Interviewer: A binder here has to cover exposed hydrophobic side chains while satisfying the acidic groups and backbone edges around them. The target is a 2,4'-dihydroxyacetophenone dioxygenase family protein from Cupriavidus, and the binder is a 78-residue minibinder.

Target sequence: MQVYSRKFHNPRGVQAAVNPLPPDARPDIFFGNLTDIDDIRWISQADGVSFLPLCLGVTQGYYVNLLRVRKSGVLSCHKHFGAVHAVVLKGRWFYLEHEEMYTEGSFIMEPPGETHTLVVPDDVPEMVTWFHAMAGYIYLEDGNIIGHEDVFTKLNAARRHYEENGLDQRDLDKLIR

Starting binder: GYTPQELQNAKAYLRRKARQLLAKAAELLRQAKDPAYSEREQRRNRIRGERHITGAEMLLKKARNPQPSDEETLKFPN

A model of the two together, with the target as the first chain:
Amino acid sequence: MQVYSRKFHNPRGVQAAVNPLPPDARPDIFFGNLTDIDDIRWISQADGVSFLPLCLGVTQGYYVNLLRVRKSGVLSCHKHFGAVHAVVLKGRWFYLEHEEMYTEGSFIMEPPGETHTLVVPDDVPEMVTWFHAMAGYIYLEDGNIIGHEDVFTKLNAARRHYEENGLDQRDLDKLIR
Amino acid sequence: GYTPQELQNAKAYLRRKARQLLAKAAELLRQAKDPAYSEREQRRNRIRGERHITGAEMLLKKARNPQPSDEETLKFPN
């Protein structure tokens, strides 16, 4: 039997030198301050509801974006098919189905499969939450599927918004992974 | 804006969604008083019941003078 106990087993790998980013690797995505992003960059989903893409994982099927709500309300009932991570940056909100109130600094991990409804209370003038969503979600009304969102619907909405507002598509292309 | 018929349809839609939330709230509040559930589950269901009431009240407030965006946020068209 041959085991690691020969005279010397040197587990040291390659030298720990600083290496440049390999040519085939896509570069980092960087936002210096998520609280200081030009309003024109936000993509409207509905009156007072918009998103700001941060990373569009079109190969692995995920997206990272900010959700901004400036008009209090009961948002659509939906069901995710992948895990969701969230961090509340501003304001607060809750799900009808849960007891927690999500406030600034809250972290939330949601497993897939639950149907839930997001509510921004009337006394909250603005809510901003960072979301990392795997796969996507469907909208439900009275038990019927009435729509869906995934990385491609988010990307397509962003491209239309950029075209309509004369924004440079290359800024979106940088967010595609 | 809405035409007169669209306005009535929007009010009816928002009131129907509010009634759905109130029905769920009533169910949760009954569970909140049911000793077959643990104390923790009873408290959780009381809070969830109150949250459904809050959501329903917000929808009924919008139903007094609905805007097209009030329906849109509930449906989230693609």

How do the two meet?

Designer: All structures and binding effects here are computed, not measured. The binder's first helix faces the target's Glu141 and Asp142. Its second runs along the target loop from Phe94 to Glu99 and reaches Asp122, and its short third helix lies by the target's Lys71 to Ser76. Each candidate is compared with the template, meaning the best design so far.

Interviewer: How does N78Q, at the binder's C-terminus, affect the bound state?

Designer: Its predicted stability is about the same, so the template stays. Asn78 only grazes the target's Tyr139 and Glu149. Gln78 rests against the target's Leu75 and Tyr137, and its backbone hydrogen-bonds to Tyr137, Tyr139 and Lys154. These added contacts bring no clear gain.

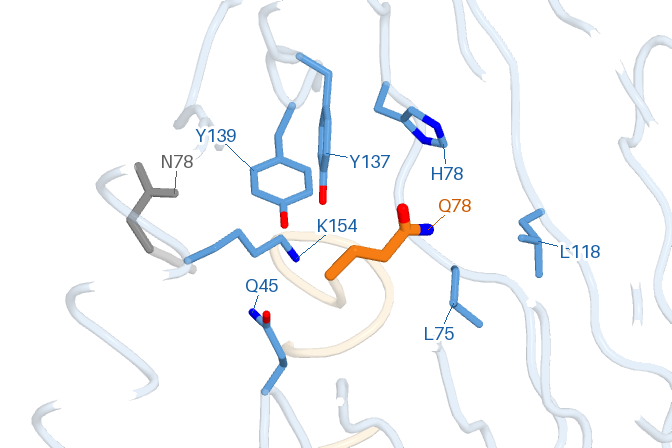
N78Q near the target's Leu75, Tyr137, Tyr139 and Lys154, with the old side chain gray, the new one orange and target residues blue. Here and below, any dashes link polar atoms that lie close in one sampled model; only those that persist from model to model count as bonds in the text.

Interviewer: Do H52R and L74H together make it bind better?

Designer: No, predicted binding hardly moves, and neither is kept. In the second helix, Arg52 retains histidine's contact with the target's Leu96 and adds a hydrogen bond to that residue's backbone. In the third, His74 does likewise at the target's Val74. But the binder's Thr73 loses its backbone bond to the target's Ser76, so gains and losses may cancel.

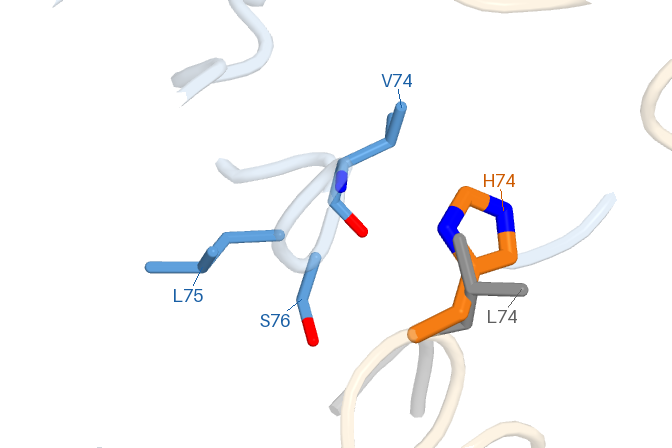
L74H beside the target's Val74, Leu75 and Ser76.

Interviewer: Should I prioritize E72D, in the third helix?

Designer: There is no particular reason to, as modelled binding is essentially unchanged. Glu72 leans on the target's Ala46, while the shorter aspartate finds no lasting partner. That contact seems to matter little, and the template stands.

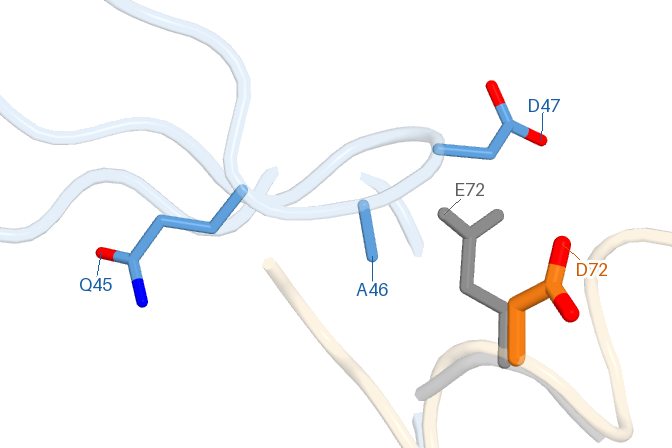
E72D near the target's Gln45, Ala46 and Asp47.

Interviewer: Would M58N count as affinity maturation?

Designer: No, it erodes predicted affinity and is dropped. Met58, in the second helix, lies across the target's Ser72, Gly73, Val119, Pro121 and Asp122. Asparagine hydrogen-bonds to Asp122 and the Val74 backbone, but of the old packing it keeps only Gly73. The binder's Lys61 also loses its salt bridge to Asp122. A short polar group probably cannot replace methionine's broad nonpolar coverage.

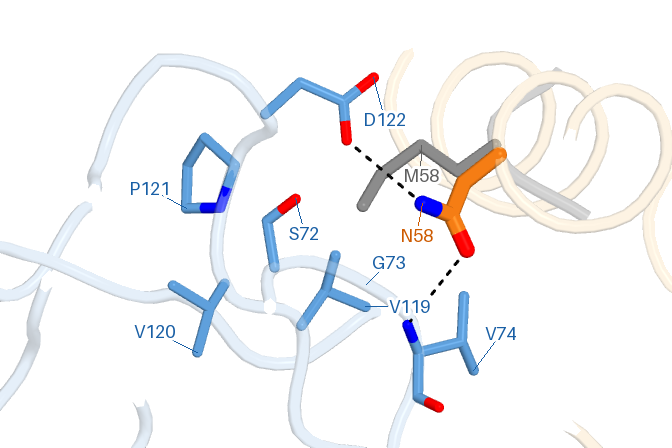
M58N among the target's Ser72, Gly73, Val74, Val119, Pro121 and Asp122.

Interviewer: Does R51H outperform the template?

Designer: It does in the predictions, and becomes the new template. Arg51, in the second helix, touches the target's Phe94 and hydrogen-bonds to the Glu99 backbone. His51 nestles against Phe94, Leu96 and Glu99 and bonds to the backbone of Tyr95 and His98. The binder's Thr54 also reaches Phe94, though its Arg43 loses a salt bridge to Glu99. A compact ring that both packs and hydrogen-bonds seems to suit this loop.

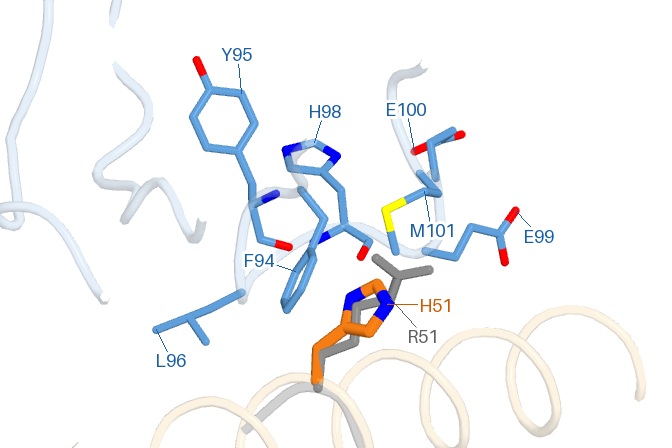
R51H against the target's Phe94, Tyr95, Leu96, His98 and Glu99.

Interviewer: What does N78H do to the bound state?

Designer: The model leaves it about as stable, so asparagine stays. In this template, Asn78 contacts the target's Tyr137 and Tyr139, hydrogen-bonds to the target's His78, and uses its backbone to bond with both tyrosines, Gln45 and Lys154. Histidine keeps only the backbone bonds to the tyrosines. The contacts don't explain why that costs so little.

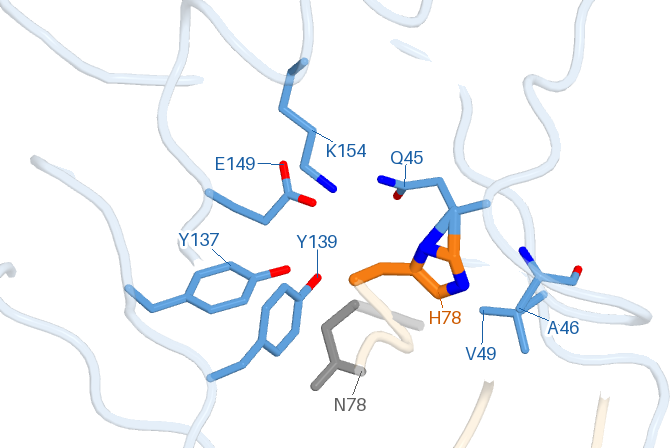
N78H near the target's Gln45, Tyr137, Tyr139 and Lys154.

Interviewer: Is binding any better with K17M and F76W?

Designer: No, it is predicted to be worse, and both are dropped. In the first helix, Lys17 forms salt bridges with the target's Glu141 and Asp142, which neutral methionine merely brushes. In the third, Phe76 sits on the target's Tyr139 and Ile146, while the bulkier tryptophan keeps only Tyr139. Either mutation could be responsible.

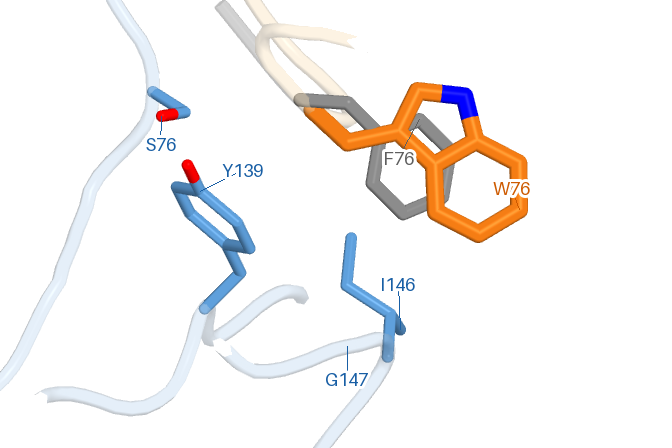
F76W beside the target's Tyr139 and Ile146.

Interviewer: Is R40L with R48E worth making?

Designer: I would deprioritize it, because predicted binding falls sharply. In the template's second helix, Arg40 pairs with the target's Glu99, while Arg48 lies along Glu97 and His98 and bonds to the Glu97 backbone. The candidate has no reliable modelled placement, so its contacts are unknown. Removing positive charges and adding a negative one beside an acidic loop plausibly hurts, but I can't divide the blame.

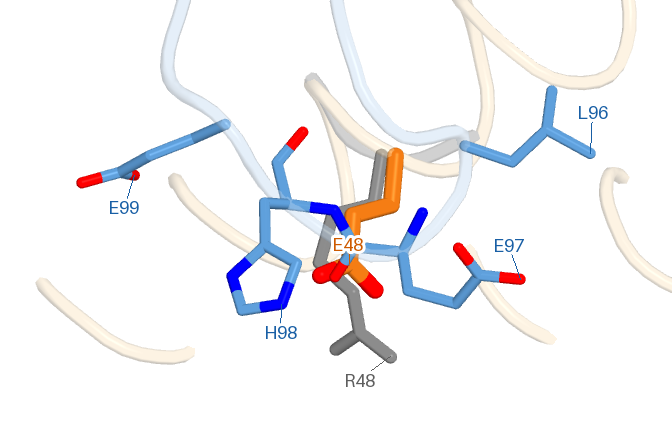
R48E, laid onto the template's pose, near the target's Glu97, His98 and Glu99.

Interviewer: Does H51A mature affinity?

Designer: No, computed affinity drops a long way, and histidine stays. Alanine still touches the target's Phe94 but loses the packing on Leu96 and Glu99 and the bonds to the Tyr95 and His98 backbone. The binder's His52 and Thr54 lose contacts with that loop too. This suggests histidine's advantage over arginine comes from what its ring supplies, beyond simply being smaller.

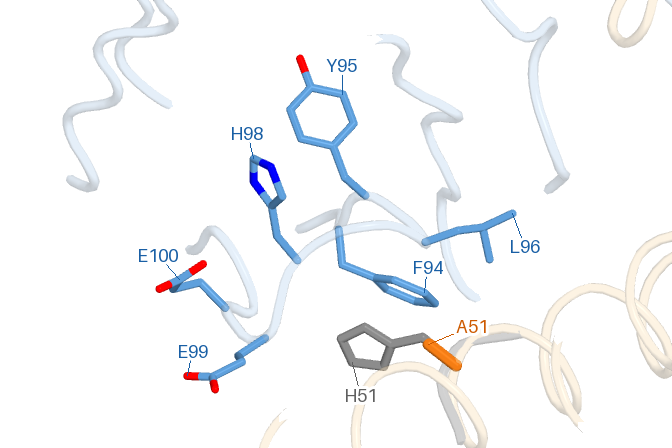
H51A facing the target's Phe94, Tyr95, Leu96, His98 and Glu99.

Interviewer: Does P77G with N78Q beat the template?

Designer: Yes, it is predicted to bind better, and both mutations enter the template. In the binder's tail, Pro77 rests on the target's Leu75 and Ser76, whereas glycine makes only glancing contact. Gln78 gives up asparagine's backbone bond to the target's Lys154, but gains one to Ser76 and packs against Leu67 and His78. The binder's Lys75 gains a salt bridge to Glu141, and its Phe76 backbone bonds to Gln45. Glycine may let the tail settle more closely. N78Q alone was neutral on an earlier template, but P77G is untested alone, so the credit belongs to the pair.

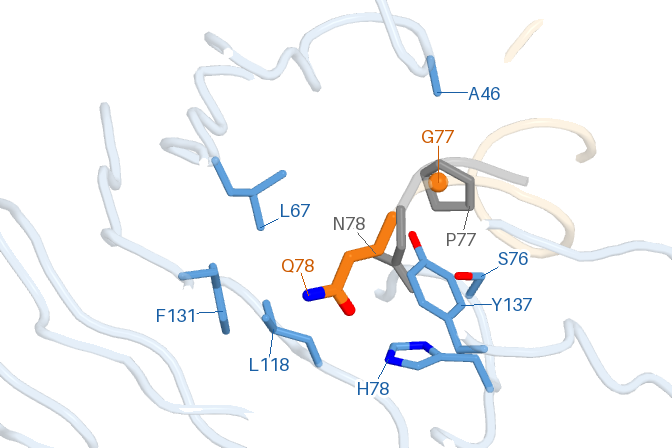
P77G and N78Q near the target's Leu67, Ser76, His78 and Tyr137.

Interviewer: How does the bound state respond to G77H?

Designer: It is destabilised in the model, so glycine stays. Histidine makes more direct contact, touching the target's Gln45 and Ala46 and bonding to the Gln45 backbone. Yet the binder loses the bridge from Lys75 to Glu141 and the backbone bonds from Phe76 to Gln45 and from Gln78 to Tyr139. A side chain here appears to cost its neighbours more than it contributes.

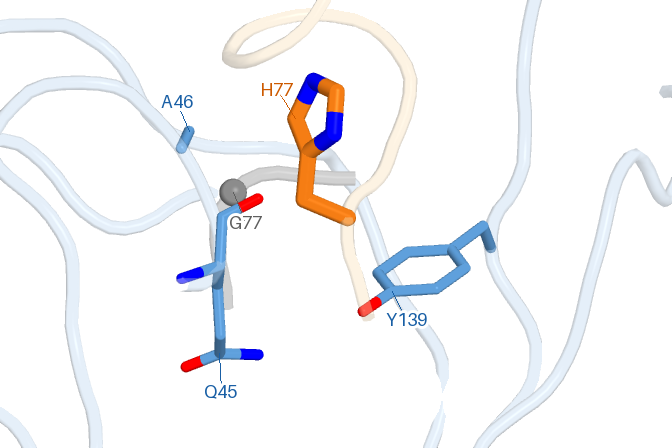
G77H beside the target's Gln45, Ala46 and Tyr139.

Interviewer: Does F76S improve binding?

Designer: No, the prediction is weaker binding, and it is set aside. The binder's Phe76 covers the target's Tyr139 and Ile146, with backbone bonds to Gln45 and Tyr139. Serine loses these and bonds through its backbone to the target's Ser76, displacing, it seems, the bond from the binder's Thr73. The tail finds new hydrogen bonds, but they apparently cannot replace the ring's hydrophobic contact.

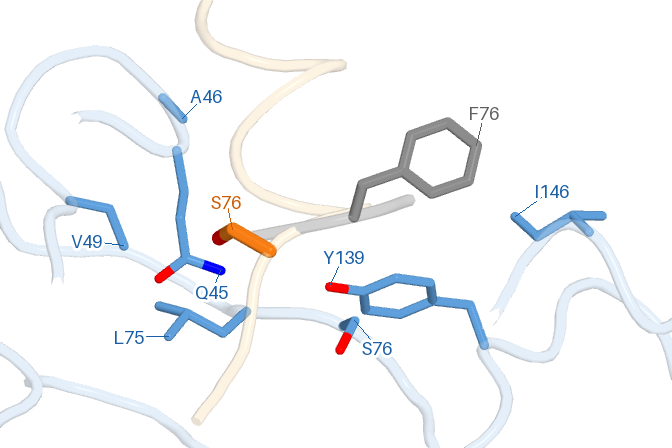
F76S near the target's Gln45, Ser76, Tyr139 and Ile146.

Interviewer: Should I give priority to I47M with K62R?

Designer: Not especially, since expected binding is level and the template holds. Both are conservative second-helix mutations. Met47 contacts the target's Glu99 as isoleucine does. Arg62 keeps lysine's bond to the target's Ser72 backbone and adds packing on Lys71, but still puts a positive charge beside that lysine.

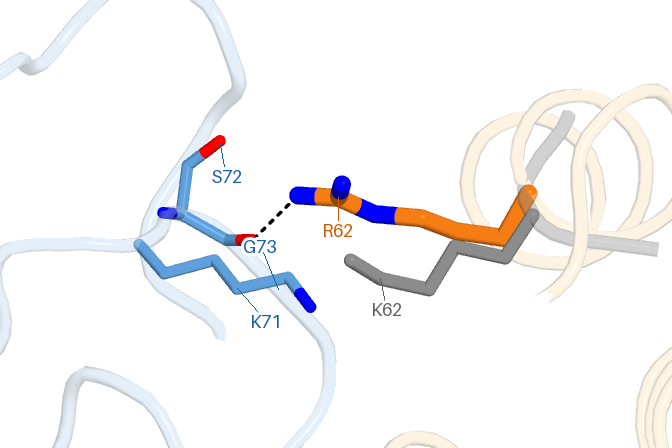
K62R beside the target's Lys71, Ser72 and Gly73.

Interviewer: Would R48P with T73E mature affinity?

Designer: No, modelled affinity declines, and neither is kept. Pro48 still touches the target's Glu97 and His98 but lacks arginine's charge and its bond to the Glu97 backbone. Proline also tends to strain a helix. In the third helix, Glu73 preserves threonine's contacts with the target's Leu75 and Ser76, although the binder's Lys75 loses its bridge to Glu141. I suspect the proline, but the pair doesn't isolate it.

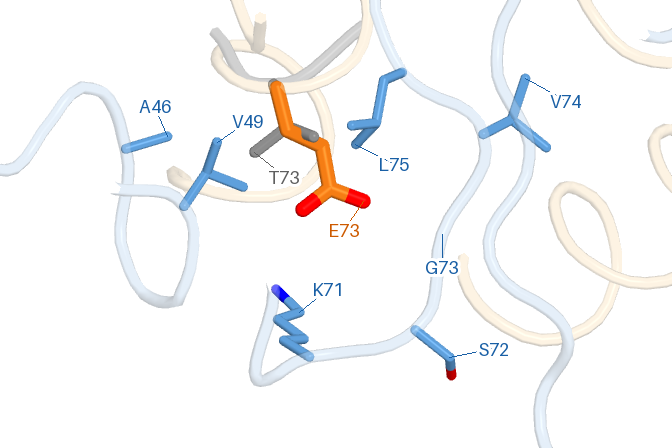
T73E near the target's Lys71, Val74 and Leu75.

Interviewer: Does D70S outperform the template?

Designer: No, it falls far short in predicted binding and is dropped. Asp70, in the third helix, forms a salt bridge with the target's Lys71, and serine holds no steady contact. The binder's Ser69 also loses its hydrogen bond to the target's Asp47. New contacts elsewhere don't compensate, which suggests the charge pair helps anchor this helix.

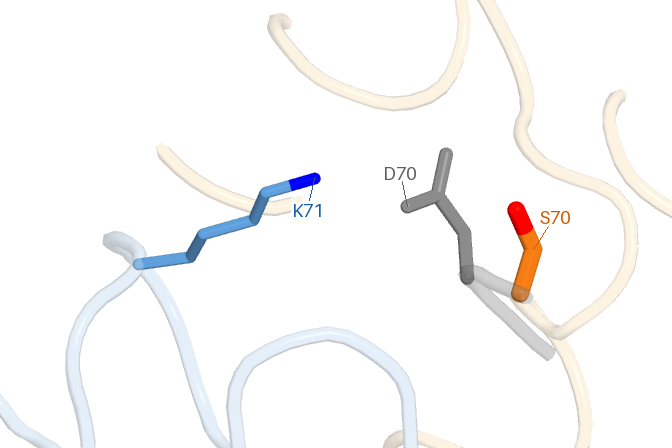
D70S facing the target's Lys71.

Interviewer: What do H51T and F76L together do to the bound state?

Designer: They are predicted to destabilise it greatly, so the template remains. No trustworthy bound arrangement emerges, leaving the new contacts unknown. The mutations remove both the ring that fits the target's Phe94 loop and the ring covering its Tyr139 and Ile146. Earlier single mutations point to both sites, but the shares here can't be separated.

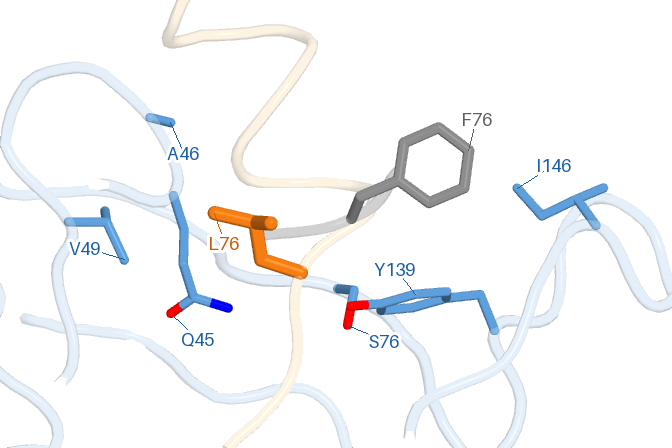
F76L near the target's Gln45, Tyr139 and Ile146.

Interviewer: Which design is best overall?

Designer: The one carrying R51H, P77G and N78Q. It is predicted to bind far better than the starting design, with a confidently modelled interface.

Final binder: GYTPQELQNAKAYLRRKARQLLAKAAELLRQAKDPAYSEREQRRNRIRGEHHITGAEMLLKKARNPQPSDEETLKFGQ

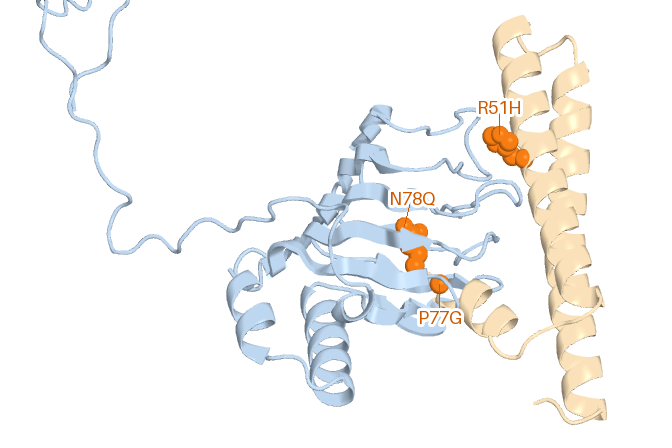
The whole final complex, with the target pale blue, the binder pale orange and side chains that differ from the start as orange spheres.

Interviewer: So what does this target want from a binder?

Designer: The predictions favor histidine at binder position 51, to pack on the target's Phe94 and Leu96 and bond to that loop's backbone. They favor methionine's long nonpolar chain at 58, against Val119 and Pro121, phenylalanine at 76, over Tyr139 and Ile146, and an acid at 70, opposite Lys71. The tail does best with Gly77 and Gln78 together.

On weaker evidence, from paired mutations, they favor keeping the binder's Lys17, Arg40 and Arg48 facing the target's acidic patches. Binder positions 47, 52, 62, 72 and 74 tolerate the replacements tried. Avoid shrinking His51, neutralising Asp70, putting bulk at 77, or trading the packing at 58 and 76 for small polar groups, since extra hydrogen bonds do not by themselves improve predicted binding.